A tyrosine sits on one helix of the target, a SCO4402 family protein from Nocardia, within a site that mixes nonpolar side chains with several acidic ones. The binder is a 77-residue minibinder that meets this site with two helices.

Target sequence: MIENPEARNAVIDILGDLADPSFQQRVWVERRGDPNLIENLDEAVSDLFDLYLDNENIERYIGAVLRNSREAKIMADLADVLLPLYASLPPGTSDAAAIAMPEWSKVVETARAALRTFSDE

Starting binder: PSEAELREAQKQFETKHYTAFIARHQAKLAALLKKQADVVASGELTPEEAEKEFAVPIQVLKPLISHGKDSLEEAKQ

Predicted structure:
């Protein structure tokens, strides 16, 4: 039972964005997304690990946003890859530069693994 | 609505968004720094243990605040 299905759907949507380099290029870099939304790397990090999940307490969201410890573990794995990379970016680093880093492929791969875990495979 | 009205509405939307974005993350940073000080003052952690526990969340908030300020400045143009 998921107590907050809207937050879970938002998490899944952000995971999809992180799993999709073509979306990132089109929307974050080229600004060809929905003009009524603000979509970029900073918003994805903030929404995923500050707004919807607290990266310090991911396990507390089991039952609310996450179904079980497997989902909590893969989200913690994603945080371990994404957040240090993000923290290492100098001020003013563009989204284009961030997603071009070799380390970014592991973010994409981990986000894809998270989506597979969330899909109840 | 006119093109100028749509552009002004978008500017107001982005300005409001980034103002709130910055304030939220500044508040979170202040709360984390207070938590860090509190666990040292209580004796729960040494200063070194507290720095290690709080370093990554604090280091993530700084770029969020900095990038938010850049985006706010751009939106006001």
């Amino acid at each position: 039972m998921i107590e907050n299905p809207e937050a879970r759907n938002a998490v899944i949507d952000i995971l999809g964005d992180l799993a999709d380099p073509s979306f990132q290029q089109r929307v974050w870099v080229e600004r060809r997304g929905d003009p009524n939304l603000i979509e970029n790397l900073d918003e994805a990090v903030s929404d995923l690990f500050d707004l919807y999940l607290d990266n310090e307490n991911i396990e507390r969201y089991i039952g609310a946003v996450l179904r079980n410890s497997r989902e909590a573990k893969i989200m913690a794995d994603l945080a371990d890859v994404l957040l240090p990379l993000y923290a290492s970016l100098p001020p003013g680093t563009s989204d284009a530069a961030a997603i071009a880093m070799p380390e970014w492929s592991k973010v994409v791969e981990t986000a894809r693994a998270a989506l597979r875990t969330f899909s109840d495979e | 609505p006119s093109e100028a009205e749509l552009r002004e509405a978008q500017k107001q939307f982005e300005t409001k968004h980034y103002t709130a974005f910055i304030a939220r993350h500044q508040a979170k940073l202040a709360a984390l720094l207070k938590k860090q000080a509190d666990v040292v003052a209580s004796g729960e952690l040494t200063p070194e243990e507290a720095e290690k526990e709080f370093a990554v969340p604090i280091q993530v908030l700084k770029p969020l605040i900095s990038h938010g300020k850049d985006s706010l400045e751009e939106a006001k143009q």

Every structure and every effect on binding here is computed, not measured. Each candidate is made from the parent sequence, the best design so far, and its changes carry forward only if it comes out ahead.

## Candidate 1

The change is Ser71 to Asp, on the binder's second helix, where serine has no lasting contact with the target. It is predicted to be beneficial, and Asp71 joins the parent sequence. The new carboxylate lies near target Asp42, where like charges should repel, so the contacts do not explain the gain.

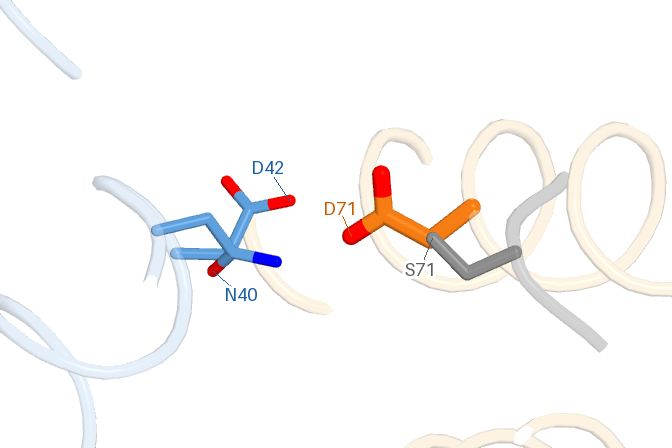
Ser71 to Asp near target Asn40 and Asp42, with the old side chain gray, the new one orange and target residues blue. Throughout, dashed lines are the polar contacts of just the one model drawn; the discussion ignores those that don't recur across predictions.

## Candidate 2

Two changes fall on the first helix: Gln10 to His and Lys28 to Asp. Gln10 grazes target Pro35, while Lys28 forms salt bridges with target Asp50 and Asp54. The candidate comes out far behind in the prediction, with no reliable binding arrangement. An acid facing two acids is the likely cause, though the changes are not separated.

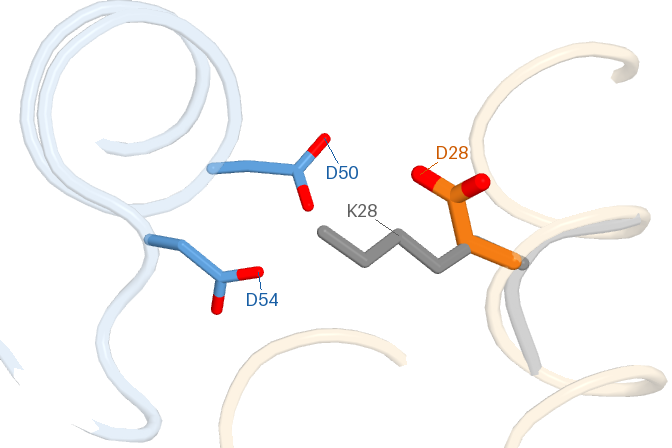
Lys28 to Asp, overlaid on the parent pose, with target Asp50 and Asp54.

## Candidate 3

Phe21 to Ala comes with Leu64 to Gln, one on each helix. Phe21 rests against target Asp42, Glu43 and Ser46, and Leu64 against target Val45, Ser46 and Tyr86. Binding is predicted to be much weaker. The binder cannot be placed with confidence, plausibly because both helices give up nonpolar packing surface.

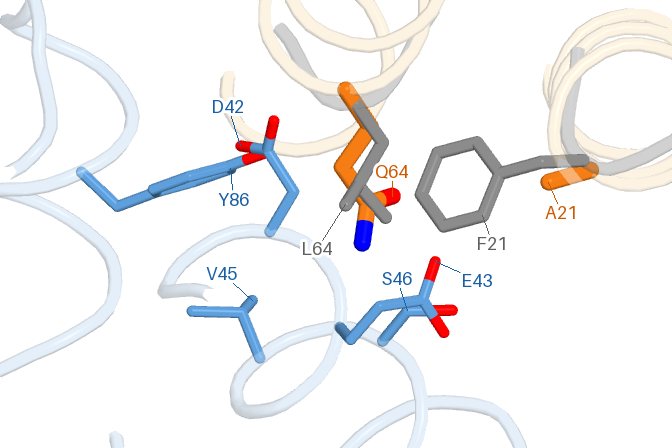
Phe21 to Ala and Leu64 to Gln, with target Asp42, Glu43, Val45, Ser46 and Tyr86.

## Candidate 4

His67 to Val replaces a second-helix residue that hydrogen-bonds to target Asp42 and also touches target Tyr86 and Leu89. The change is predicted to be strongly deleterious, and no dependable complex emerges. Valine is shorter and its side chain cannot donate a hydrogen bond, which probably leaves that aspartate without a partner.

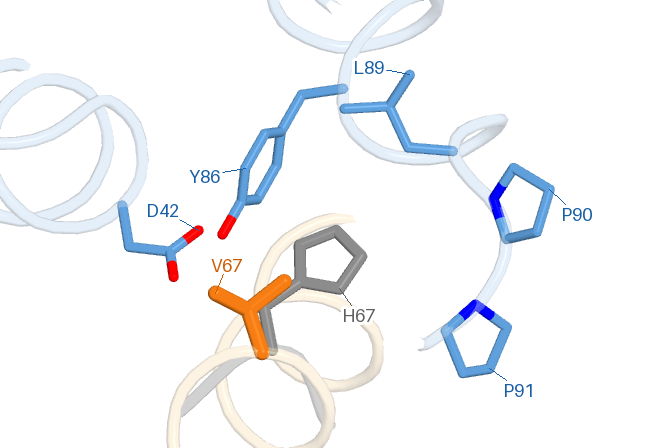
His67 to Val, overlaid on the parent pose, with target Asp42, Tyr86 and Leu89.

## Candidate 5

Val56 to Ile and His67 to Arg both lie on the second helix. Val56 has no consistent target contact, and His67 bonds to target Asp42. This candidate is predicted to bind more tightly, and both changes are kept.

Ile56 reaches target Leu83. Arg67 forms salt bridges with target Asp42 and Asp95, hydrogen-bonds to the backbone of target Thr93 and lies against target Tyr86, while binder Leu64 loses touch with target Ser46. A long, positive side chain seems well suited to spanning two acids, but the added isoleucine packing may share the credit.

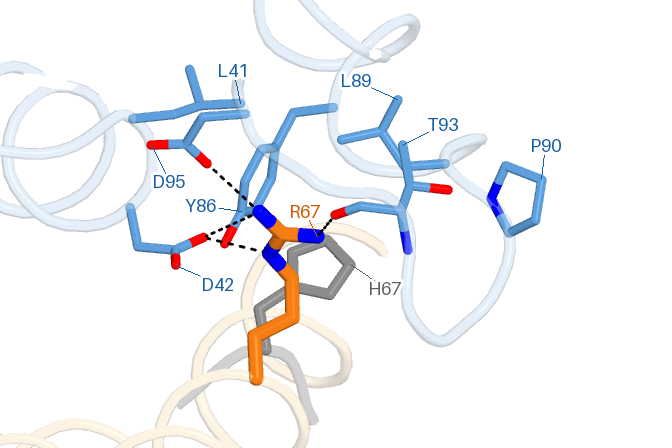
His67 to Arg, with target Asp42, Tyr86, Thr93 and Asp95.

## Candidate 6

Leu64 to Gln is now made alone, at a leucine that contacts target Asp42 and Tyr86. It is predicted to destabilize the complex greatly, leaving the binder's placement uncertain. A polar amide is probably costly to bury where leucine meets the tyrosine ring.

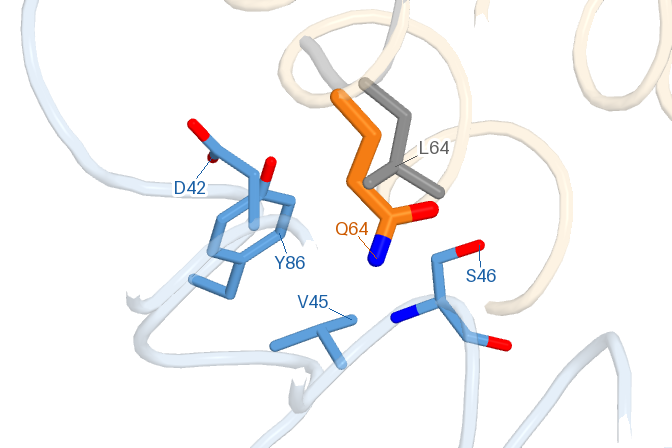
Leu64 to Gln, overlaid on the parent pose, with target Asp42, Val45, Ser46 and Tyr86.

## Candidate 7

His17 to Tyr alters a first-helix residue that leans on target Ile38 and Glu43 and hydrogen-bonds to the latter. The candidate comes out behind in the prediction. Tyr17 keeps only the Ile38 contact, and binder Phe21 also loses target Glu43. Losing that glutamate appears to outweigh new contacts from binder Gln10 to the target's Pro35 backbone and from binder Lys28 to target Asp50.

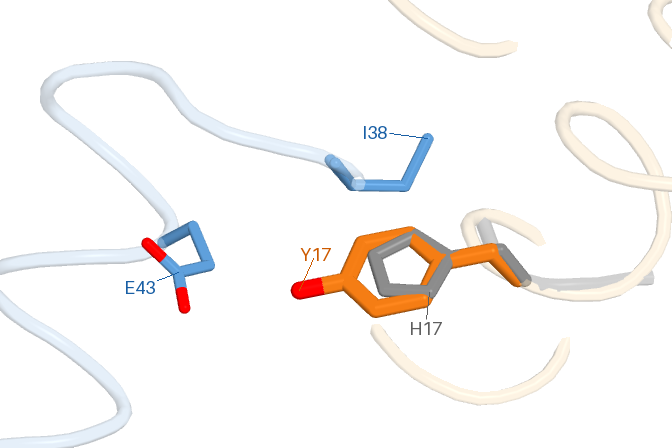
His17 to Tyr, with target Ile38 and Glu43.

## Candidate 8

Val60 to Thr is paired with Asp71 to Val on the second helix. Val60 nestles against target Leu83 and Tyr86, and Asp71 sits near target Asp42. Predicted binding is far weaker. Thr60 only brushes target Val45 and Leu83, and Val71 finds no steady partner. A hydroxyl probably suits this nonpolar patch poorly, though losing Asp71 may also matter.

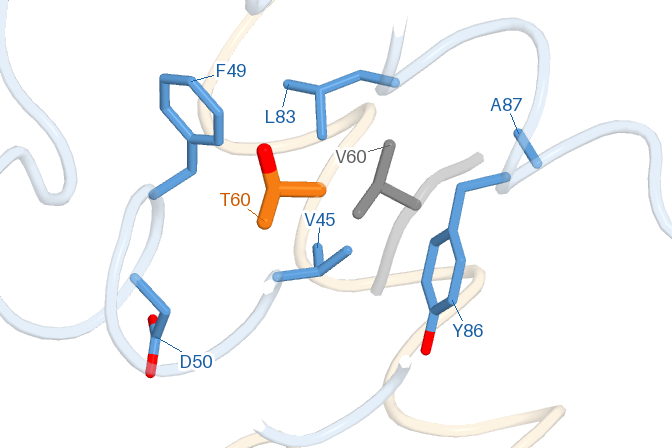
Val60 to Thr, with target Val45, Phe49, Leu83 and Tyr86.

## Candidate 9

The changes are Lys28 to Arg and Leu64 to Val. Lys28 pairs with target Asp50, while Leu64 touches target Asp42 and Tyr86. Together they are predicted to be deleterious. Arg28 bridges to target Asp50 and Asp54, but Val64 retains only Tyr86, and binder His25 loses a hydrogen bond to target Asp50. These losses may outweigh the extra salt bridge.

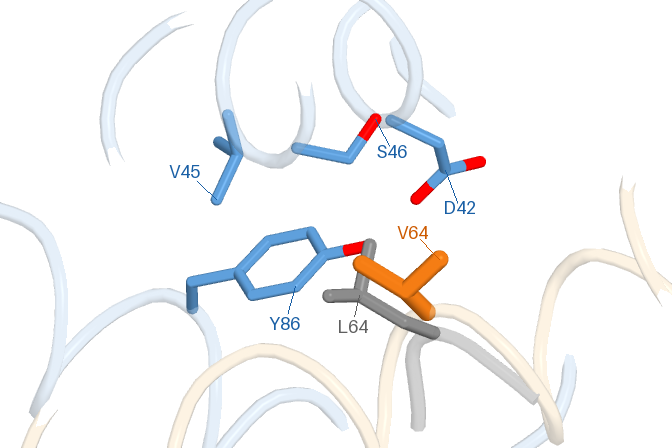
Leu64 to Val, with target Asp42, Val45, Ser46 and Tyr86.

## Candidate 10

Lys28 to Gln and Arg67 to Glu replace the partner of target Asp50 and the partner of target Asp42 and Asp95, respectively. The prediction puts this candidate far behind, without a settled pose. Removing two positive charges and adding a negative one likely turns attraction to this acidic surface into repulsion.

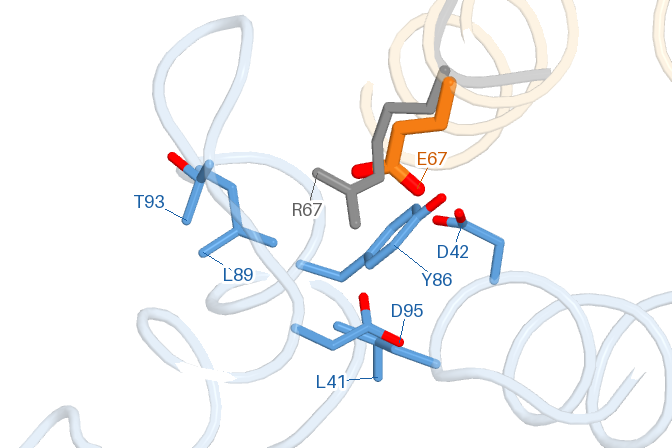
Arg67 to Glu, overlaid on the parent pose, with target Asp42, Tyr86 and Asp95.

## Candidate 11

Lys28 to Tyr and Arg67 to Tyr put aromatic rings at the same two salt-bridging positions. The pair is predicted to be strongly destabilizing, and no trustworthy interface forms. Bulk and a hydroxyl apparently cannot stand in for charge at one or both positions.

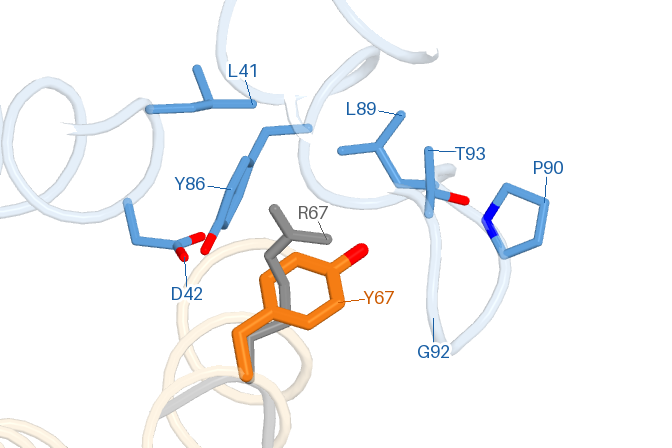
Arg67 to Tyr, overlaid on the parent pose, with target Asp42, Tyr86 and Thr93.

## Candidate 12

Val60 to Ala shortens the side chain that meets target Leu83 and Tyr86. The candidate is predicted to bind much more weakly, and its position on the target is unresolved. Valine's two methyl groups probably fill a nonpolar space that alanine leaves open.

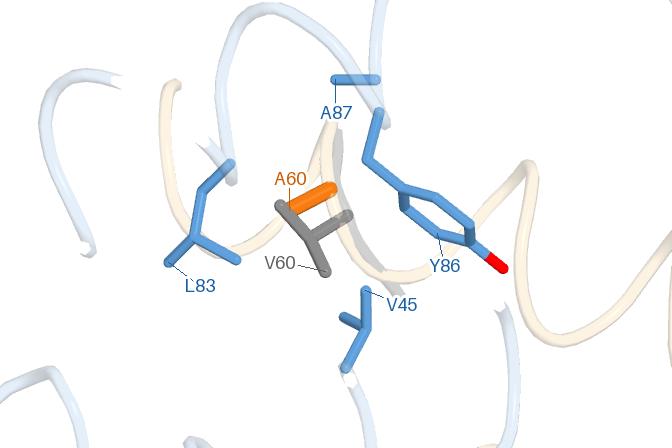
Val60 to Ala, overlaid on the parent pose, with target Val45, Leu83, Tyr86 and Ala87.

## Candidate 13

Glu14 to Ala, on the first helix, accompanies Arg67 to Ile. Glu14 skims target Ile38, whereas Arg67 pairs with target Asp42 and Asp95. The predicted effect is strongly deleterious, with no convincing docked arrangement. Losing the arginine's salt bridges is the likelier cause, although Ala14 is not tested alone.

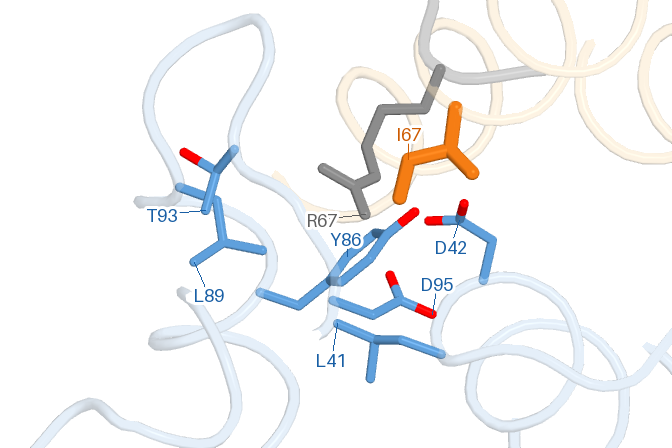
Arg67 to Ile, overlaid on the parent pose, with target Asp42, Tyr86 and Asp95.

## Candidate 14

Lys28 to Phe is a single change at the lysine that pairs with target Asp50. It comes out far behind in the prediction, and the binding geometry is in doubt. Phenylalanine cannot form the salt bridge, which suggests that positive charge here matters in its own right.

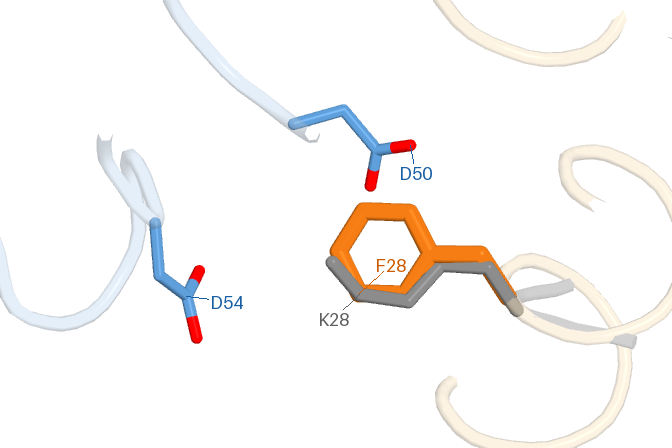
Lys28 to Phe, overlaid on the parent pose, with target Asp50 and Asp54.

## Candidate 15

Arg24 to Phe, on the first helix, is combined with Leu64 to Thr. Arg24 hydrogen-bonds to target Ser46 and forms a salt bridge with target Asp50, while Leu64 contacts target Asp42 and Tyr86. The complex is predicted to be greatly destabilized and has no reliable structure. Lost charge pairing, reduced nonpolar packing or both could be responsible.

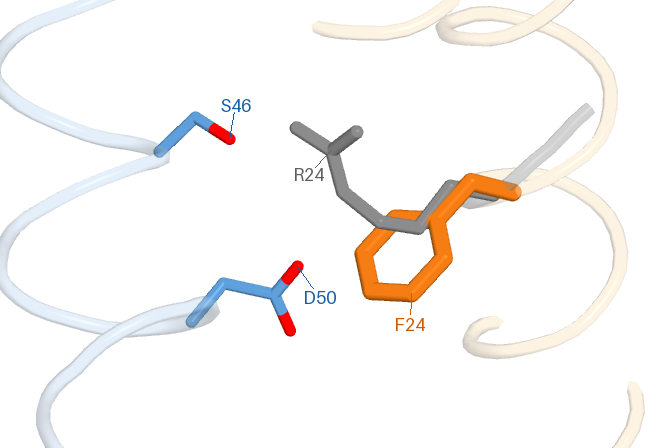
Arg24 to Phe, overlaid on the parent pose, with target Ser46 and Asp50.

## Candidate 16

Ile56 to Trp and Val60 to Trp enlarge two residues that touch target Leu83, with Val60 also meeting target Tyr86. Much weaker binding is predicted. Trp56 contacts target Asn55, Leu83 and Pro84, while Trp60 contacts target Asp50 and Leu83 but not Tyr86. The rings may be too large for the helix to seat closely.

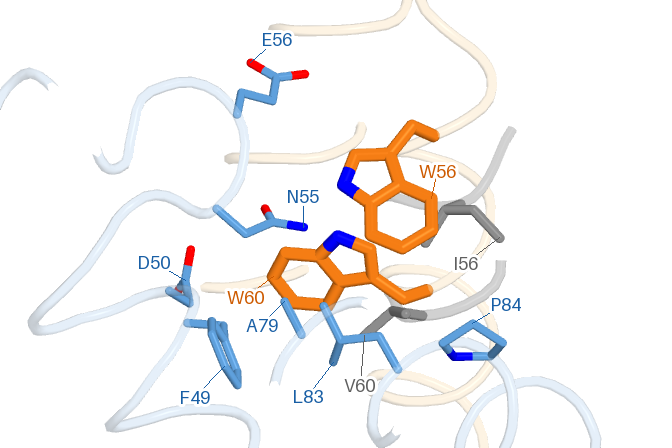
Ile56 to Trp and Val60 to Trp, with target Asp50, Asn55, Leu83 and Pro84.

## Candidate 17

Arg24 to Gln and His25 to Met alter first-helix neighbors that each make polar contacts with target Ser46 and Asp50. The candidate falls far behind in the prediction and has no well-defined pose. Glutamine lacks the charge and methionine the hydrogen-bond donor, so this polar network probably comes apart.

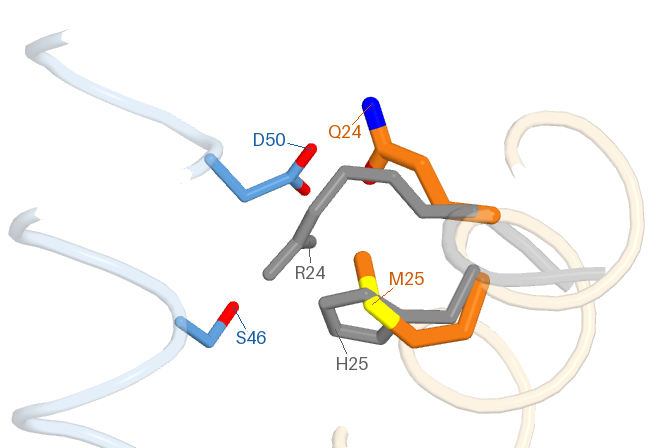
Arg24 to Gln and His25 to Met, overlaid on the parent pose, with target Ser46 and Asp50.

## Candidate 18

Arg24 to Lys comes with Pro63 to Asn. Arg24 engages target Ser46 and Asp50, and Pro63, on the second helix, rests against target Tyr86. The pair is predicted to stabilize the complex, and both changes are kept.

Lys24 preserves the salt bridge but not the bond to Ser46, and binder His25 loses its bond to target Asp50. Asn63 still touches the tyrosine and adds hydrogen bonds to the backbone of target Tyr86 and Ala87. Binder Ile56 and Gln59 now reach target Ala87, and binder Pro57 reaches target Phe49. Replacing a helical proline may let the helix settle closer, though neither change is isolated.

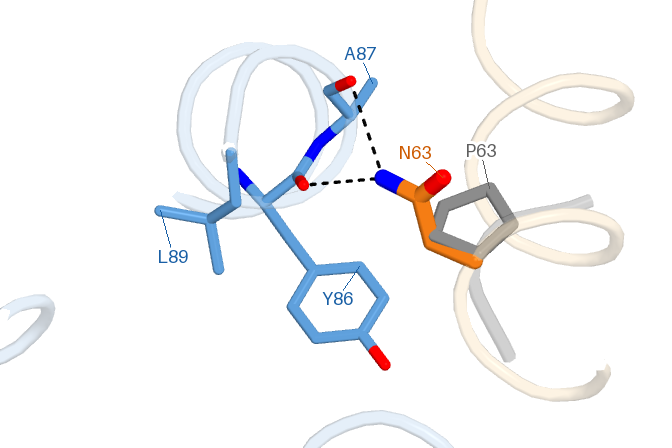
Pro63 to Asn, with target Tyr86, Ala87 and Leu89.

## The resulting design

Candidate 18 is the best overall and is predicted to bind far more tightly than the start. It carries Arg24 to Lys, Val56 to Ile, Pro63 to Asn, His67 to Arg and Ser71 to Asp.

Final binder: PSEAELREAQKQFETKHYTAFIAKHQAKLAALLKKQADVVASGELTPEEAEKEFAIPIQVLKNLISRGKDDLEEAKQ

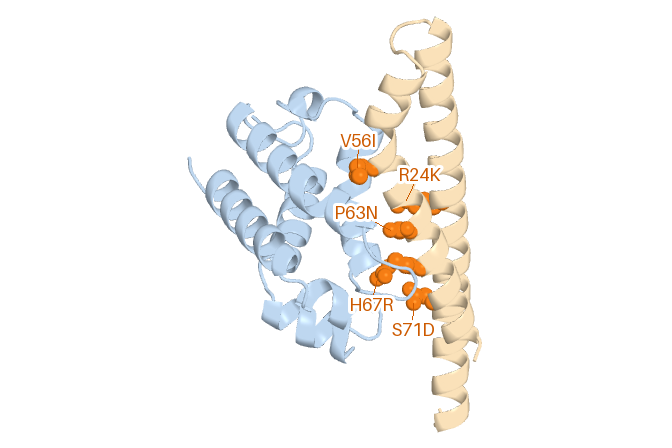
The whole final complex, with the target pale blue, the binder pale orange and side chains that differ from the start as orange spheres.

The predictions favor positive side chains opposite the target's acids: lysines at binder positions 24 and 28 for target Asp50, and arginine at 67 for target Asp42 and Asp95. They favor moderately sized aliphatic residues, binder Ile56, Val60 and Leu64, over the patch around target Leu83 and Tyr86, with binder Phe21 packing from the other helix. Hydrogen bonds complete the modelled interface, from binder His17 to target Glu43, binder His25 to target Ser46, and binder Asn63 to the target backbone. Binder Asp71 is favored for no evident structural reason.

The predictions argue against acidic or nonpolar residues at binder positions 28 and 67, polar or smaller ones at 60 and 64, paired tryptophans at 56 and 60, and tyrosine at 17. The clearest of these warnings come from single changes: Tyr17, Phe28, Ala60, Gln64 and Val67.